# Mutating a minibinder against a YbgC/FadM thioesterase

The target was a YbgC/FadM family acyl-CoA thioesterase from Eubacteriales. The site lay across several strands and their neighbouring loops, with a short stretch of helix at one edge.

Target sequence: MEIKPYLRRPQFYETDGMSIIWHGNYVRWMEEARTDFMDQLGFPYSRAVEAGIDFALTDISCKYRAMTRFGEELAITVFIRRLSPAKLELGYEMREASTGELKAEGTSGHFFYDRAKGRPVALKKALPEVYRLLEALTTPD

The starting minibinder, 77 residues long: GPNGHLMTPADHNQLVREGKALYRRLRRGLDVEETIKRVFDAIEARAAEYDDPNIEDKVFLVQADLFDAAEEIEAAR

Structure prediction before any mutation:
């Protein structure tokens, strides 16, 4: 299975009123990329909601490497840093699409949560097919 | 300690250790699902020991670690 980068063109309202992208937008873009990542797996967030399983965010970080300007396009790669039955840690690389220049990188931590029970759940047990897809992306060839 | 304080990373680790010990004891007489349920109940009861505005989320993190620990214990059986 191949996961393609999420392509994102910064909008003018995301700038400082001139042409420089405000750093706070990277967190929102990581969320967009995470949603796209799940879409590509064939398990869009809407189906997770229907199953009553949340991927609850516990932490998020972003390291800024270079400025992003209005008119650039970002290619955001999402990858799995760690997967366990009850937890998921994601990594993000945000590069200018045409040059490959690294603009930012980030991480996010998650646990799986059953809304009906109001408690954490093992994804491996609750949604075994989704867990197998994620596991396949963490196993070296 | 845990009384009247924020829940620290050291407290988290201690609760995970206590939860693993409880899991092993209860597992001798209960199936995996019931054992996990009772361990989770016990960890939730510990929330009252803390004066922490984020206690609900911190308890969830302990419970998530205990799910992973239960998997390891079962794999070793």
């Amino acid at each position: 299975m191949e996961i393609k980068p999420y392509l994102r063109r910064p909008q003018f309202y995301e700038t400082d009123g001139m042409s420089i992208i405000w750093h706070g937008n990277y967190v929102r873009w990581m969320e967009e990329a995470r949603t796209d990542f799940m879409d590509q797996l064939g398990f869009p967030y809407s189906r997770a909601v229907e199953a009553g399983i949340d991927f609850a965010l516990t932490d998020i970080s972003c390291k800024y490497r270079a400025m992003t300007r209005f008119g650039e396009e970002l290619a955001i790669t999402v990858f799995i840093r760690r997967l366990s039955p009850a937890k998921l840690e994601l990594g993000y690389e945000m590069r200018e699409a045409s040059t490959g220049e690294l603009k930012a990188e980030g991480t996010s931590g998650h646990f799986f949560y059953d809304r009906a029970k109001g408690r954490p759940v093992a994804l491996k047990k609750a949604l075994p097919e989704v867990y197998r897809l994620l596991e396949a992306l963490t196993t070296p060839d | 300690g845990p009384n009247g304080h924020l829940m620290t990373p050291a407290d988290h680790n201690q609760l995970v250790r206590e939860g693993k010990a409880l899991y092993r004891r209860l597992r001798r007489g209960l199936d995996v699902e019931e054992t996990i349920k009772r361990v989770f109940d016990a960890i939730e009861a510990r929330a009252a020991e803390y004066d922490d505005p984020n206690i609900e989320d911190k308890v969830f993190l302990v419970q998530a670690d205990l799910f992973d620990a239960a998997e390891e214990i079962e794999a070793a059986r």

On the target, the site included the rings of F111, Y113 and P120, a segment running from S84 to K87, and the positively charged R119, K124 and K125. The binder faced it with helices 2 and 3. All structures and outcomes here were computed, not measured. Each candidate was made from the best design so far, the incumbent, and compared with it.

## D41A and A64Y

The first candidate, D41A with A64Y, came out behind in the prediction. In the starting binder, D41 formed a salt bridge with the target's R119, and A64 rested against the target's K87. Alanine removed a charge and tyrosine may have crowded the interface, but the candidate could not be placed reliably enough to check either idea.

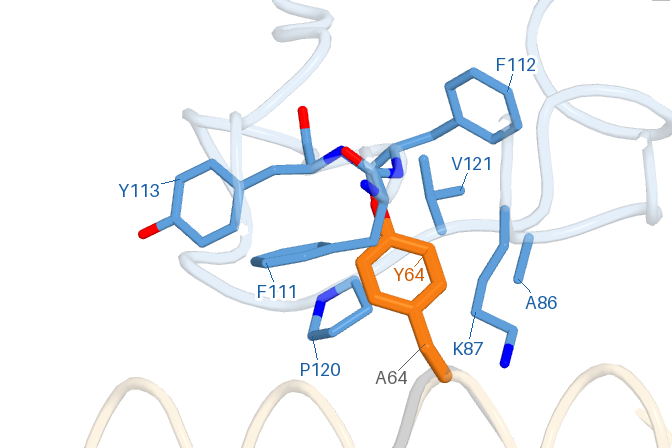
A64Y laid onto the earlier pose, with the old side chain gray, the new one orange, and target residues including K87, F111 and P120 blue. Throughout, dashed lines are the polar contacts of just the one model drawn; the text counts only contacts that most of the models share.

## D57M

D57M brought a large predicted gain and became the incumbent. The aspartate, on helix 3, had no lasting contact with the target, whereas methionine lay against the target's F111. The binder's F40 also picked up a contact with the target's P120. A flexible, nonpolar side chain suits an aromatic surface, so covering F111 probably explains the benefit.

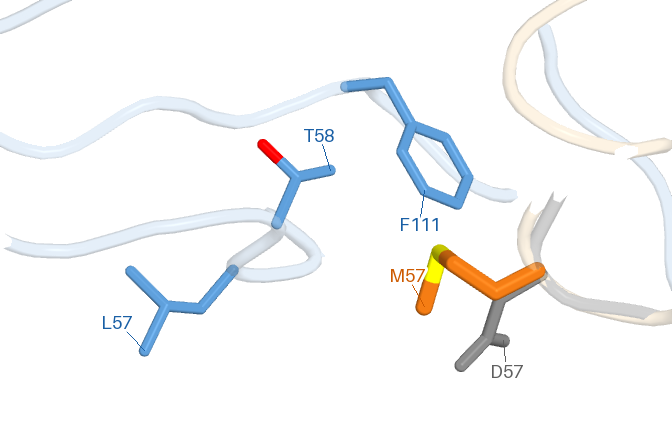
D57M beside the target's L57, T58 and F111.

## F60R, A64L and D68N

Together, F60R, A64L and D68N ranked far worse, and no dependable binding mode emerged. In the incumbent, F60 nestled among the target's F111, Y113 and P120, while A64 met its K87 and D68 hydrogen-bonded to its S84 and the backbone of A86. A charge among the rings, extra bulk and altered hydrogen bonding were all plausible causes.

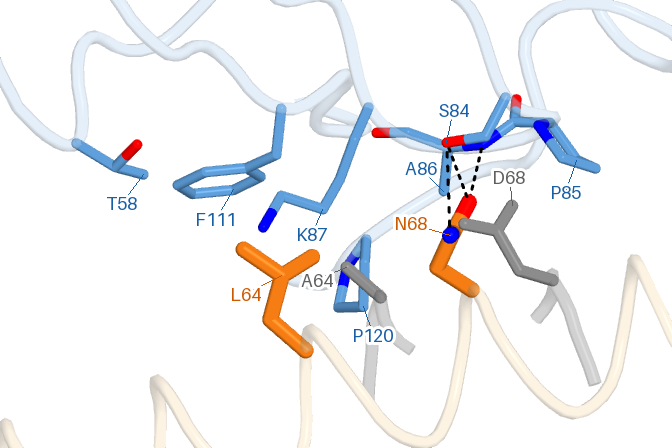
D68N and A64L near the target's S84, A86, K87 and F111.

## D41K, Q63R and E71D

A large predicted loss followed D41K, Q63R and E71D. The binder's D41 and E71 had paired with the target's R119 and K124, and Q63 had leaned on its P120. The new arrangement was uncertain, though adding lysine and arginine opposite a positively charged surface could have caused repulsion. The effect of E71D could not be separated out.

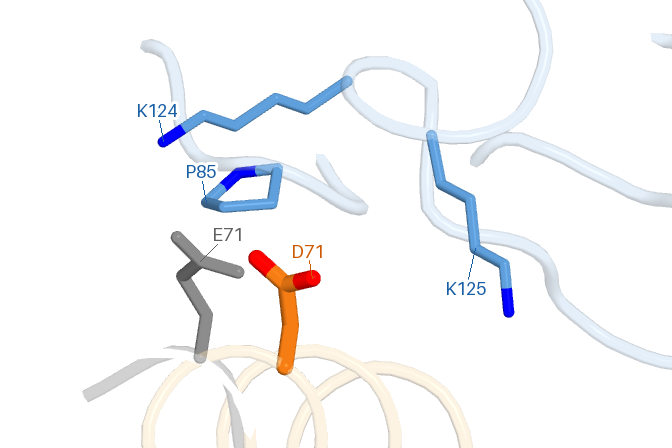
E71D with the target's P85, K124 and K125.

## E33Y and D41E

The candidate carrying E33Y and D41E, both on helix 2, fell far behind in the prediction. E33 had lacked a steady partner, and tyrosine only grazed the target's R119. Glutamate at binder position 41 lost the aspartate's salt bridge to R119, suggesting that keeping a charge is not enough when its reach changes.

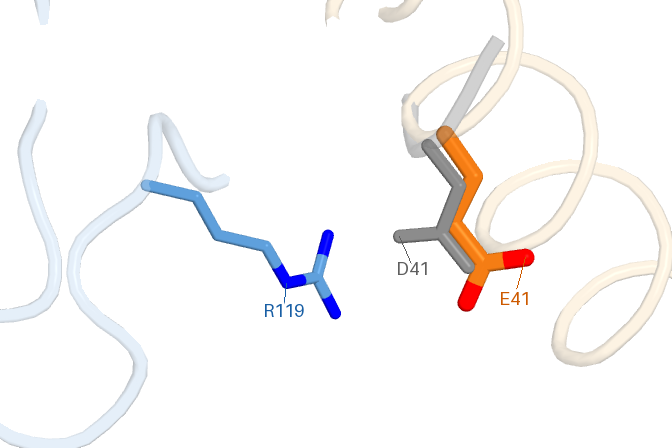
D41E and the target's R119.

## M57Q and E71H

M57Q with E71H ranked worse. Glutamine gave up methionine's contact with the target's F111 and only brushed its T58. Histidine stayed against the target's P85 but lacked glutamate's salt bridge to K124, as expected of a mostly neutral side chain. Either lost interaction could have accounted for the decline.

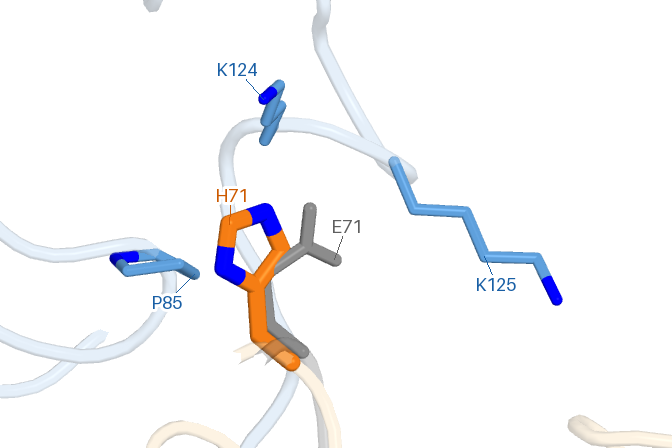
E71H near the target's P85, K124 and K125.

## L61M and D68I

Combining L61M and D68I produced a large predicted loss, leaving the binder's placement unclear. L61, on helix 3, had sat against the target's T58 and F111. Methionine preserved its nonpolar character, but an isoleucine side chain cannot make D68's hydrogen bonds to the target's S84 and A86. That made D68I the likelier cause on chemical grounds.

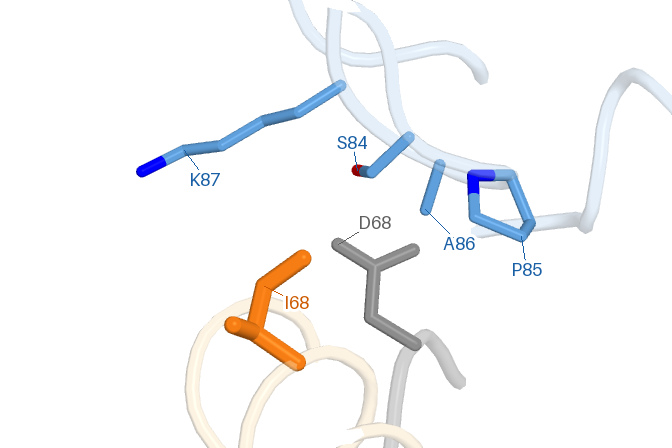
D68I beside the target's S84, P85, A86 and K87.

## A64L and E71T

With A64L and E71T, the design ranked far worse and had no trustworthy modelled pose. Leucine may have been too large for the space alanine occupied beside the target's K87. Threonine, short and uncharged, could not replace glutamate's salt bridge to the target's K124.

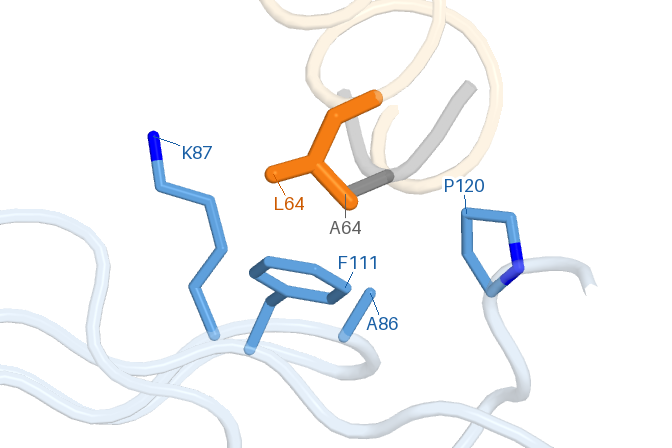
A64L among the target's A86, K87, F111 and P120.

## F67R and E71Q

F67R and E71Q came out behind in the prediction. Phenylalanine, on helix 3, had covered the target's P120, V121 and A122, and arginine kept V121 and A122 but let go of P120. Glutamine still touched the target's P85, without the salt bridge to K124. A new bridge from the binder's E33 to the target's K125 apparently did not compensate.

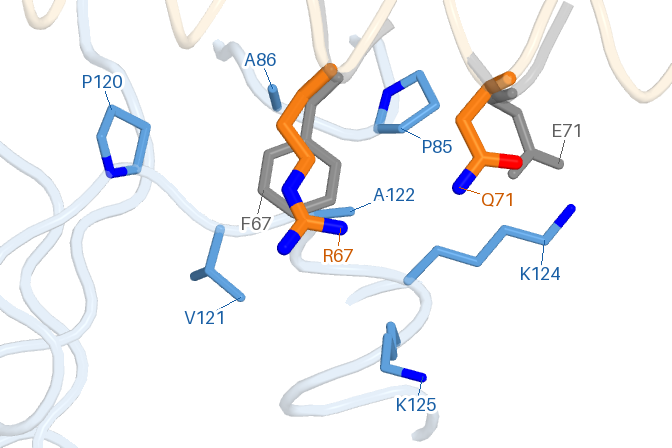
F67R and E71Q with the target's P85, P120, V121, A122 and K124.

## E33D, F40I and E44R

The helix 2 mutations E33D, F40I and E44R ranked better and joined D57M in the incumbent. D33 formed a salt bridge with the target's K125, where E33 had made no steady contact. R44 exchanged glutamate's bridge to the target's R119 for a hydrogen bond to its G118 backbone.

Other contacts thinned. I40 scarcely reached the target's R119, whereas F40 had lain against R119 and P120. The binder's D41 also lost R119, and its F67 lost A122. The new pairing with K125 may have outweighed these costs, though no mutation was tested alone.

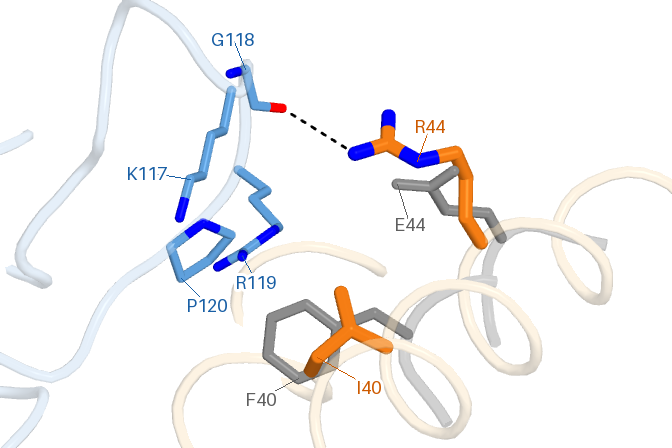
F40I and E44R alongside the target's K117, G118, R119 and P120.

## D68E

On its own, D68E caused a large predicted loss. Aspartate had fitted against the target's A86, hydrogen-bonding to that residue's backbone and to S84, while the glutamate version had no convincing pose. The charge was unchanged and the side chain just one carbon longer, so this spot probably demanded precise geometry.

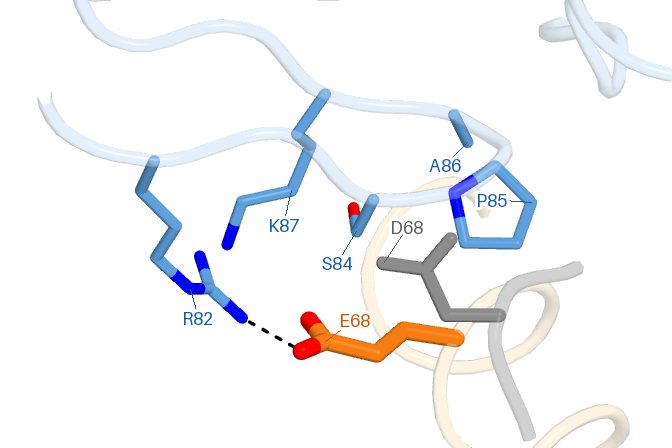
D68E near the target's R82, S84, A86 and K87.

## F67L and E71D

F67L with E71D came out ahead in the prediction, and both were carried forward. Leucine retained the contacts with the target's P120 and V121 and added A86. In the outgoing incumbent, E71 touched only the target's P85, whereas D71 also lay against K124 and formed a salt bridge with it. The smaller side chains seemed to fit this end of helix 3 better, even as the binder's R44 lost its hydrogen bond to the target's G118.

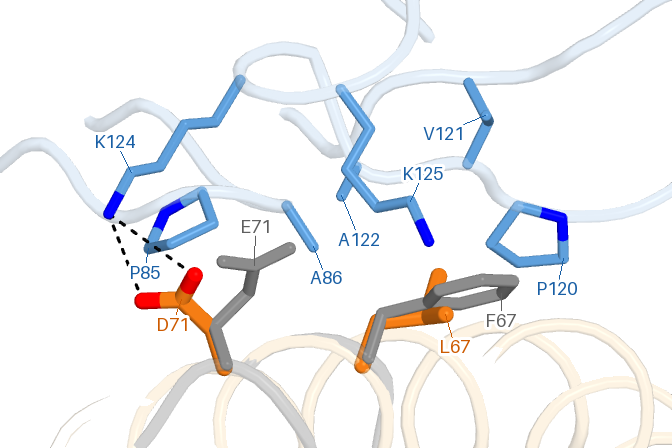
F67L and E71D with the target's P85, A86, P120, V121 and K124.

## T35A and L61E

T35A and L61E ranked far worse, with no reliable placement on the target. T35, on helix 2, had made no steady contact across the interface, while L61 had met the target's T58 and F111. Burying a charge against that surface would be costly, although an effect of T35A on the binder's own fold could not be excluded.

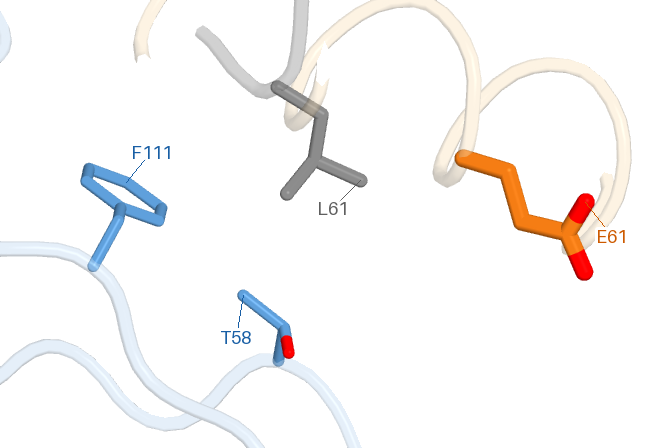
L61E laid onto the earlier pose beside the target's T58 and F111.

## F60Y, L61V and D68Y

The prediction put F60Y, L61V and D68Y far behind the incumbent and left the pose unresolved. F60Y added a hydroxyl near the target's F111, Y113 and P120, and L61V shortened the side chain facing its T58. D68Y put a bulky ring where aspartate had bonded to the target's S84 and A86. Given the D68E result, that mutation may have been enough.

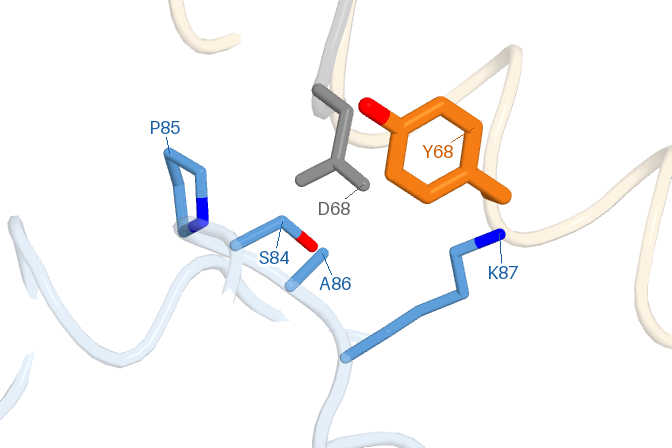
D68Y laid onto the earlier pose near the target's S84, P85, A86 and K87.

## K37D and R44E

K37D and R44E delivered a predicted gain and made a new incumbent. On helix 2, K37 had brushed the target's like-charged R119, and aspartate formed a salt bridge with it, plausibly turning repulsion into attraction. R44 had only skimmed the target's K117, G118 and R119. The restored E44 had no steady contact, though its charge may have helped at a distance. Meanwhile, the binder's L61 lost touch with the target's F111.

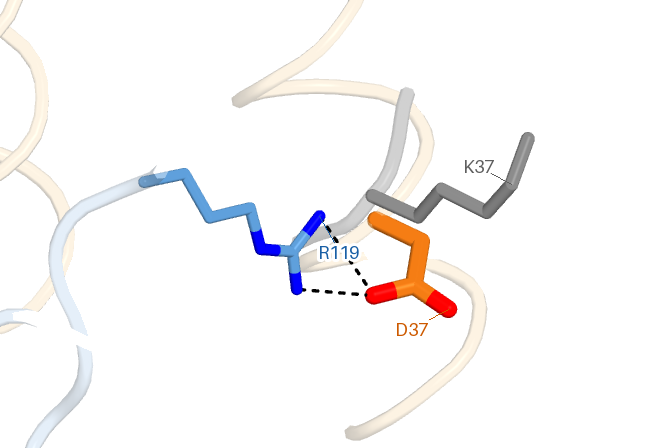
K37D and the target's R119.

## D33G, D37V and A64M

D33G, D37V and A64M together ranked far worse. Glycine lost the salt bridge to the target's K125, and valine reduced the one with R119 to a glancing touch. Methionine kept alanine's contact with the target's K87 and also reached F111 and P120. That extra packing either failed to offset the missing charges or introduced crowding of its own.

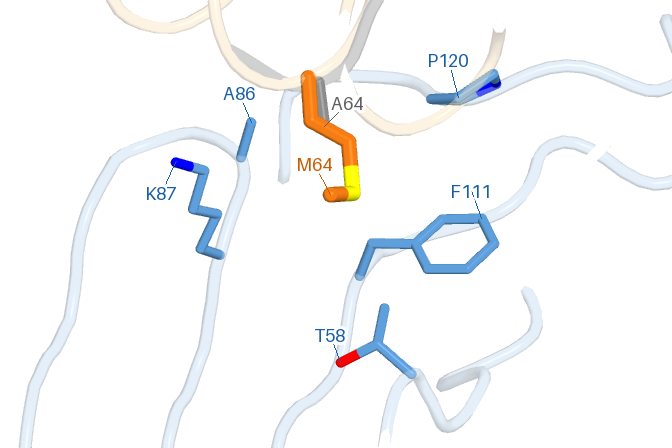
A64M among the target's T58, A86, K87, F111 and P120.

## I36T

I36T left the ranking essentially unchanged, so the incumbent stayed. Isoleucine, on helix 2, had rested against the target's K125, while the smaller, more polar threonine had no consistent partner. That contact appeared to contribute little.

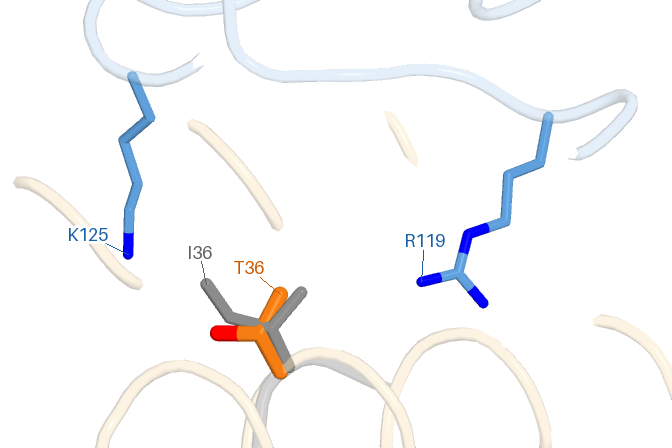
I36T near the target's R119 and K125.

## A64W and L67W

Introducing A64W and L67W led to a large predicted loss, without a credible bound arrangement. A64 had faced the target's K87, and L67 its A86, P120 and V121. Tryptophans about a helical turn apart probably took up too much room for helix 3 to settle against this surface.

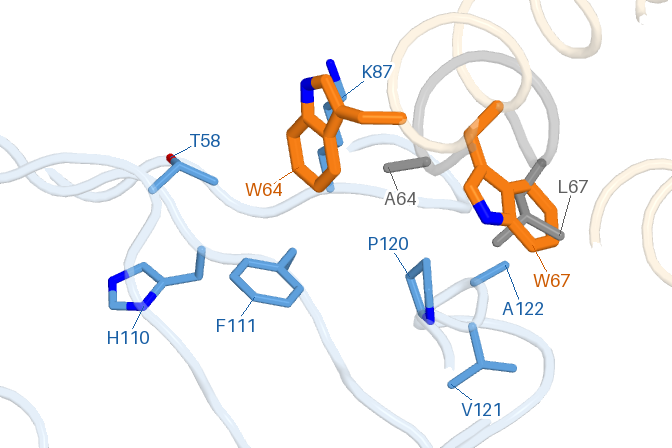
L67W and A64W with the target's K87, F111, P120 and V121.

## D37A and F60L

D37A with F60L came out behind in the prediction. Alanine lost the salt bridge to the target's R119, which paired with the binder's E44 instead. Leucine kept phenylalanine's contacts with the target's F111, Y113 and P120 and added R119, while the binder's L61 regained F111 and its A64 reached P120. These contacts did not clearly explain the decline.

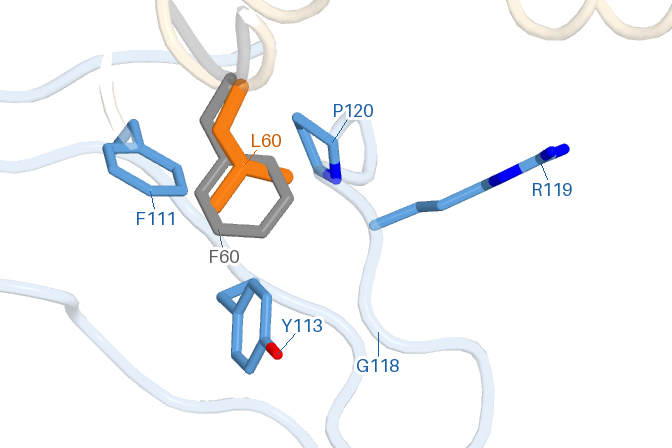
F60L beside the target's F111, Y113, R119 and P120.

## D57M, E33D, F40I, F67L, E71D and K37D together

The best design overall was the incumbent established by K37D and R44E, with position 44 back at its original glutamate. It ranked far better than the start, and its interface was predicted with confidence.

Final sequence: GPNGHLMTPADHNQLVREGKALYRRLRRGLDVDETIDRVIDAIEARAAEYDDPNIEMKVFLVQADLLDAADEIEAAR

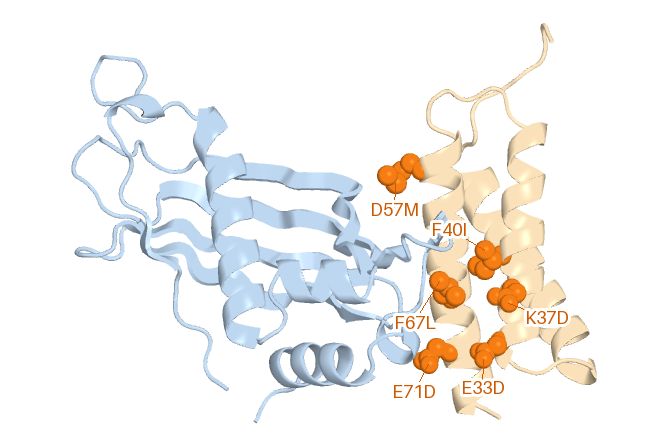
The whole final complex, with the target pale blue, the binder pale orange, and side chains that differ from the start as orange spheres.

## What this target wants from a binder

The predictions favored a nonpolar face on binder helix 3. It had methionine at 57 against the target's F111, phenylalanine at 60 among F111, Y113 and P120, leucine at 61 against T58, and leucine at 67 against A86, P120 and V121. Of these, only M57 was supported by a mutation made alone.

Around that face, they favored well-placed acids. The binder's D68 hydrogen-bonded to the target's S84 and A86, and every candidate replacing it ranked far worse. The binder's D33, D37, D65 and D71 paired with the target's K125, R119, K87 and K124, respectively, although D65 was never varied.

The clearest thing to avoid was changing binder position 68, even to glutamate. Evidence from combined mutations also argued against enlarging alanine 64, putting charges at 60, 61 or 67, and stripping away the acids that faced the target's lysines and arginine.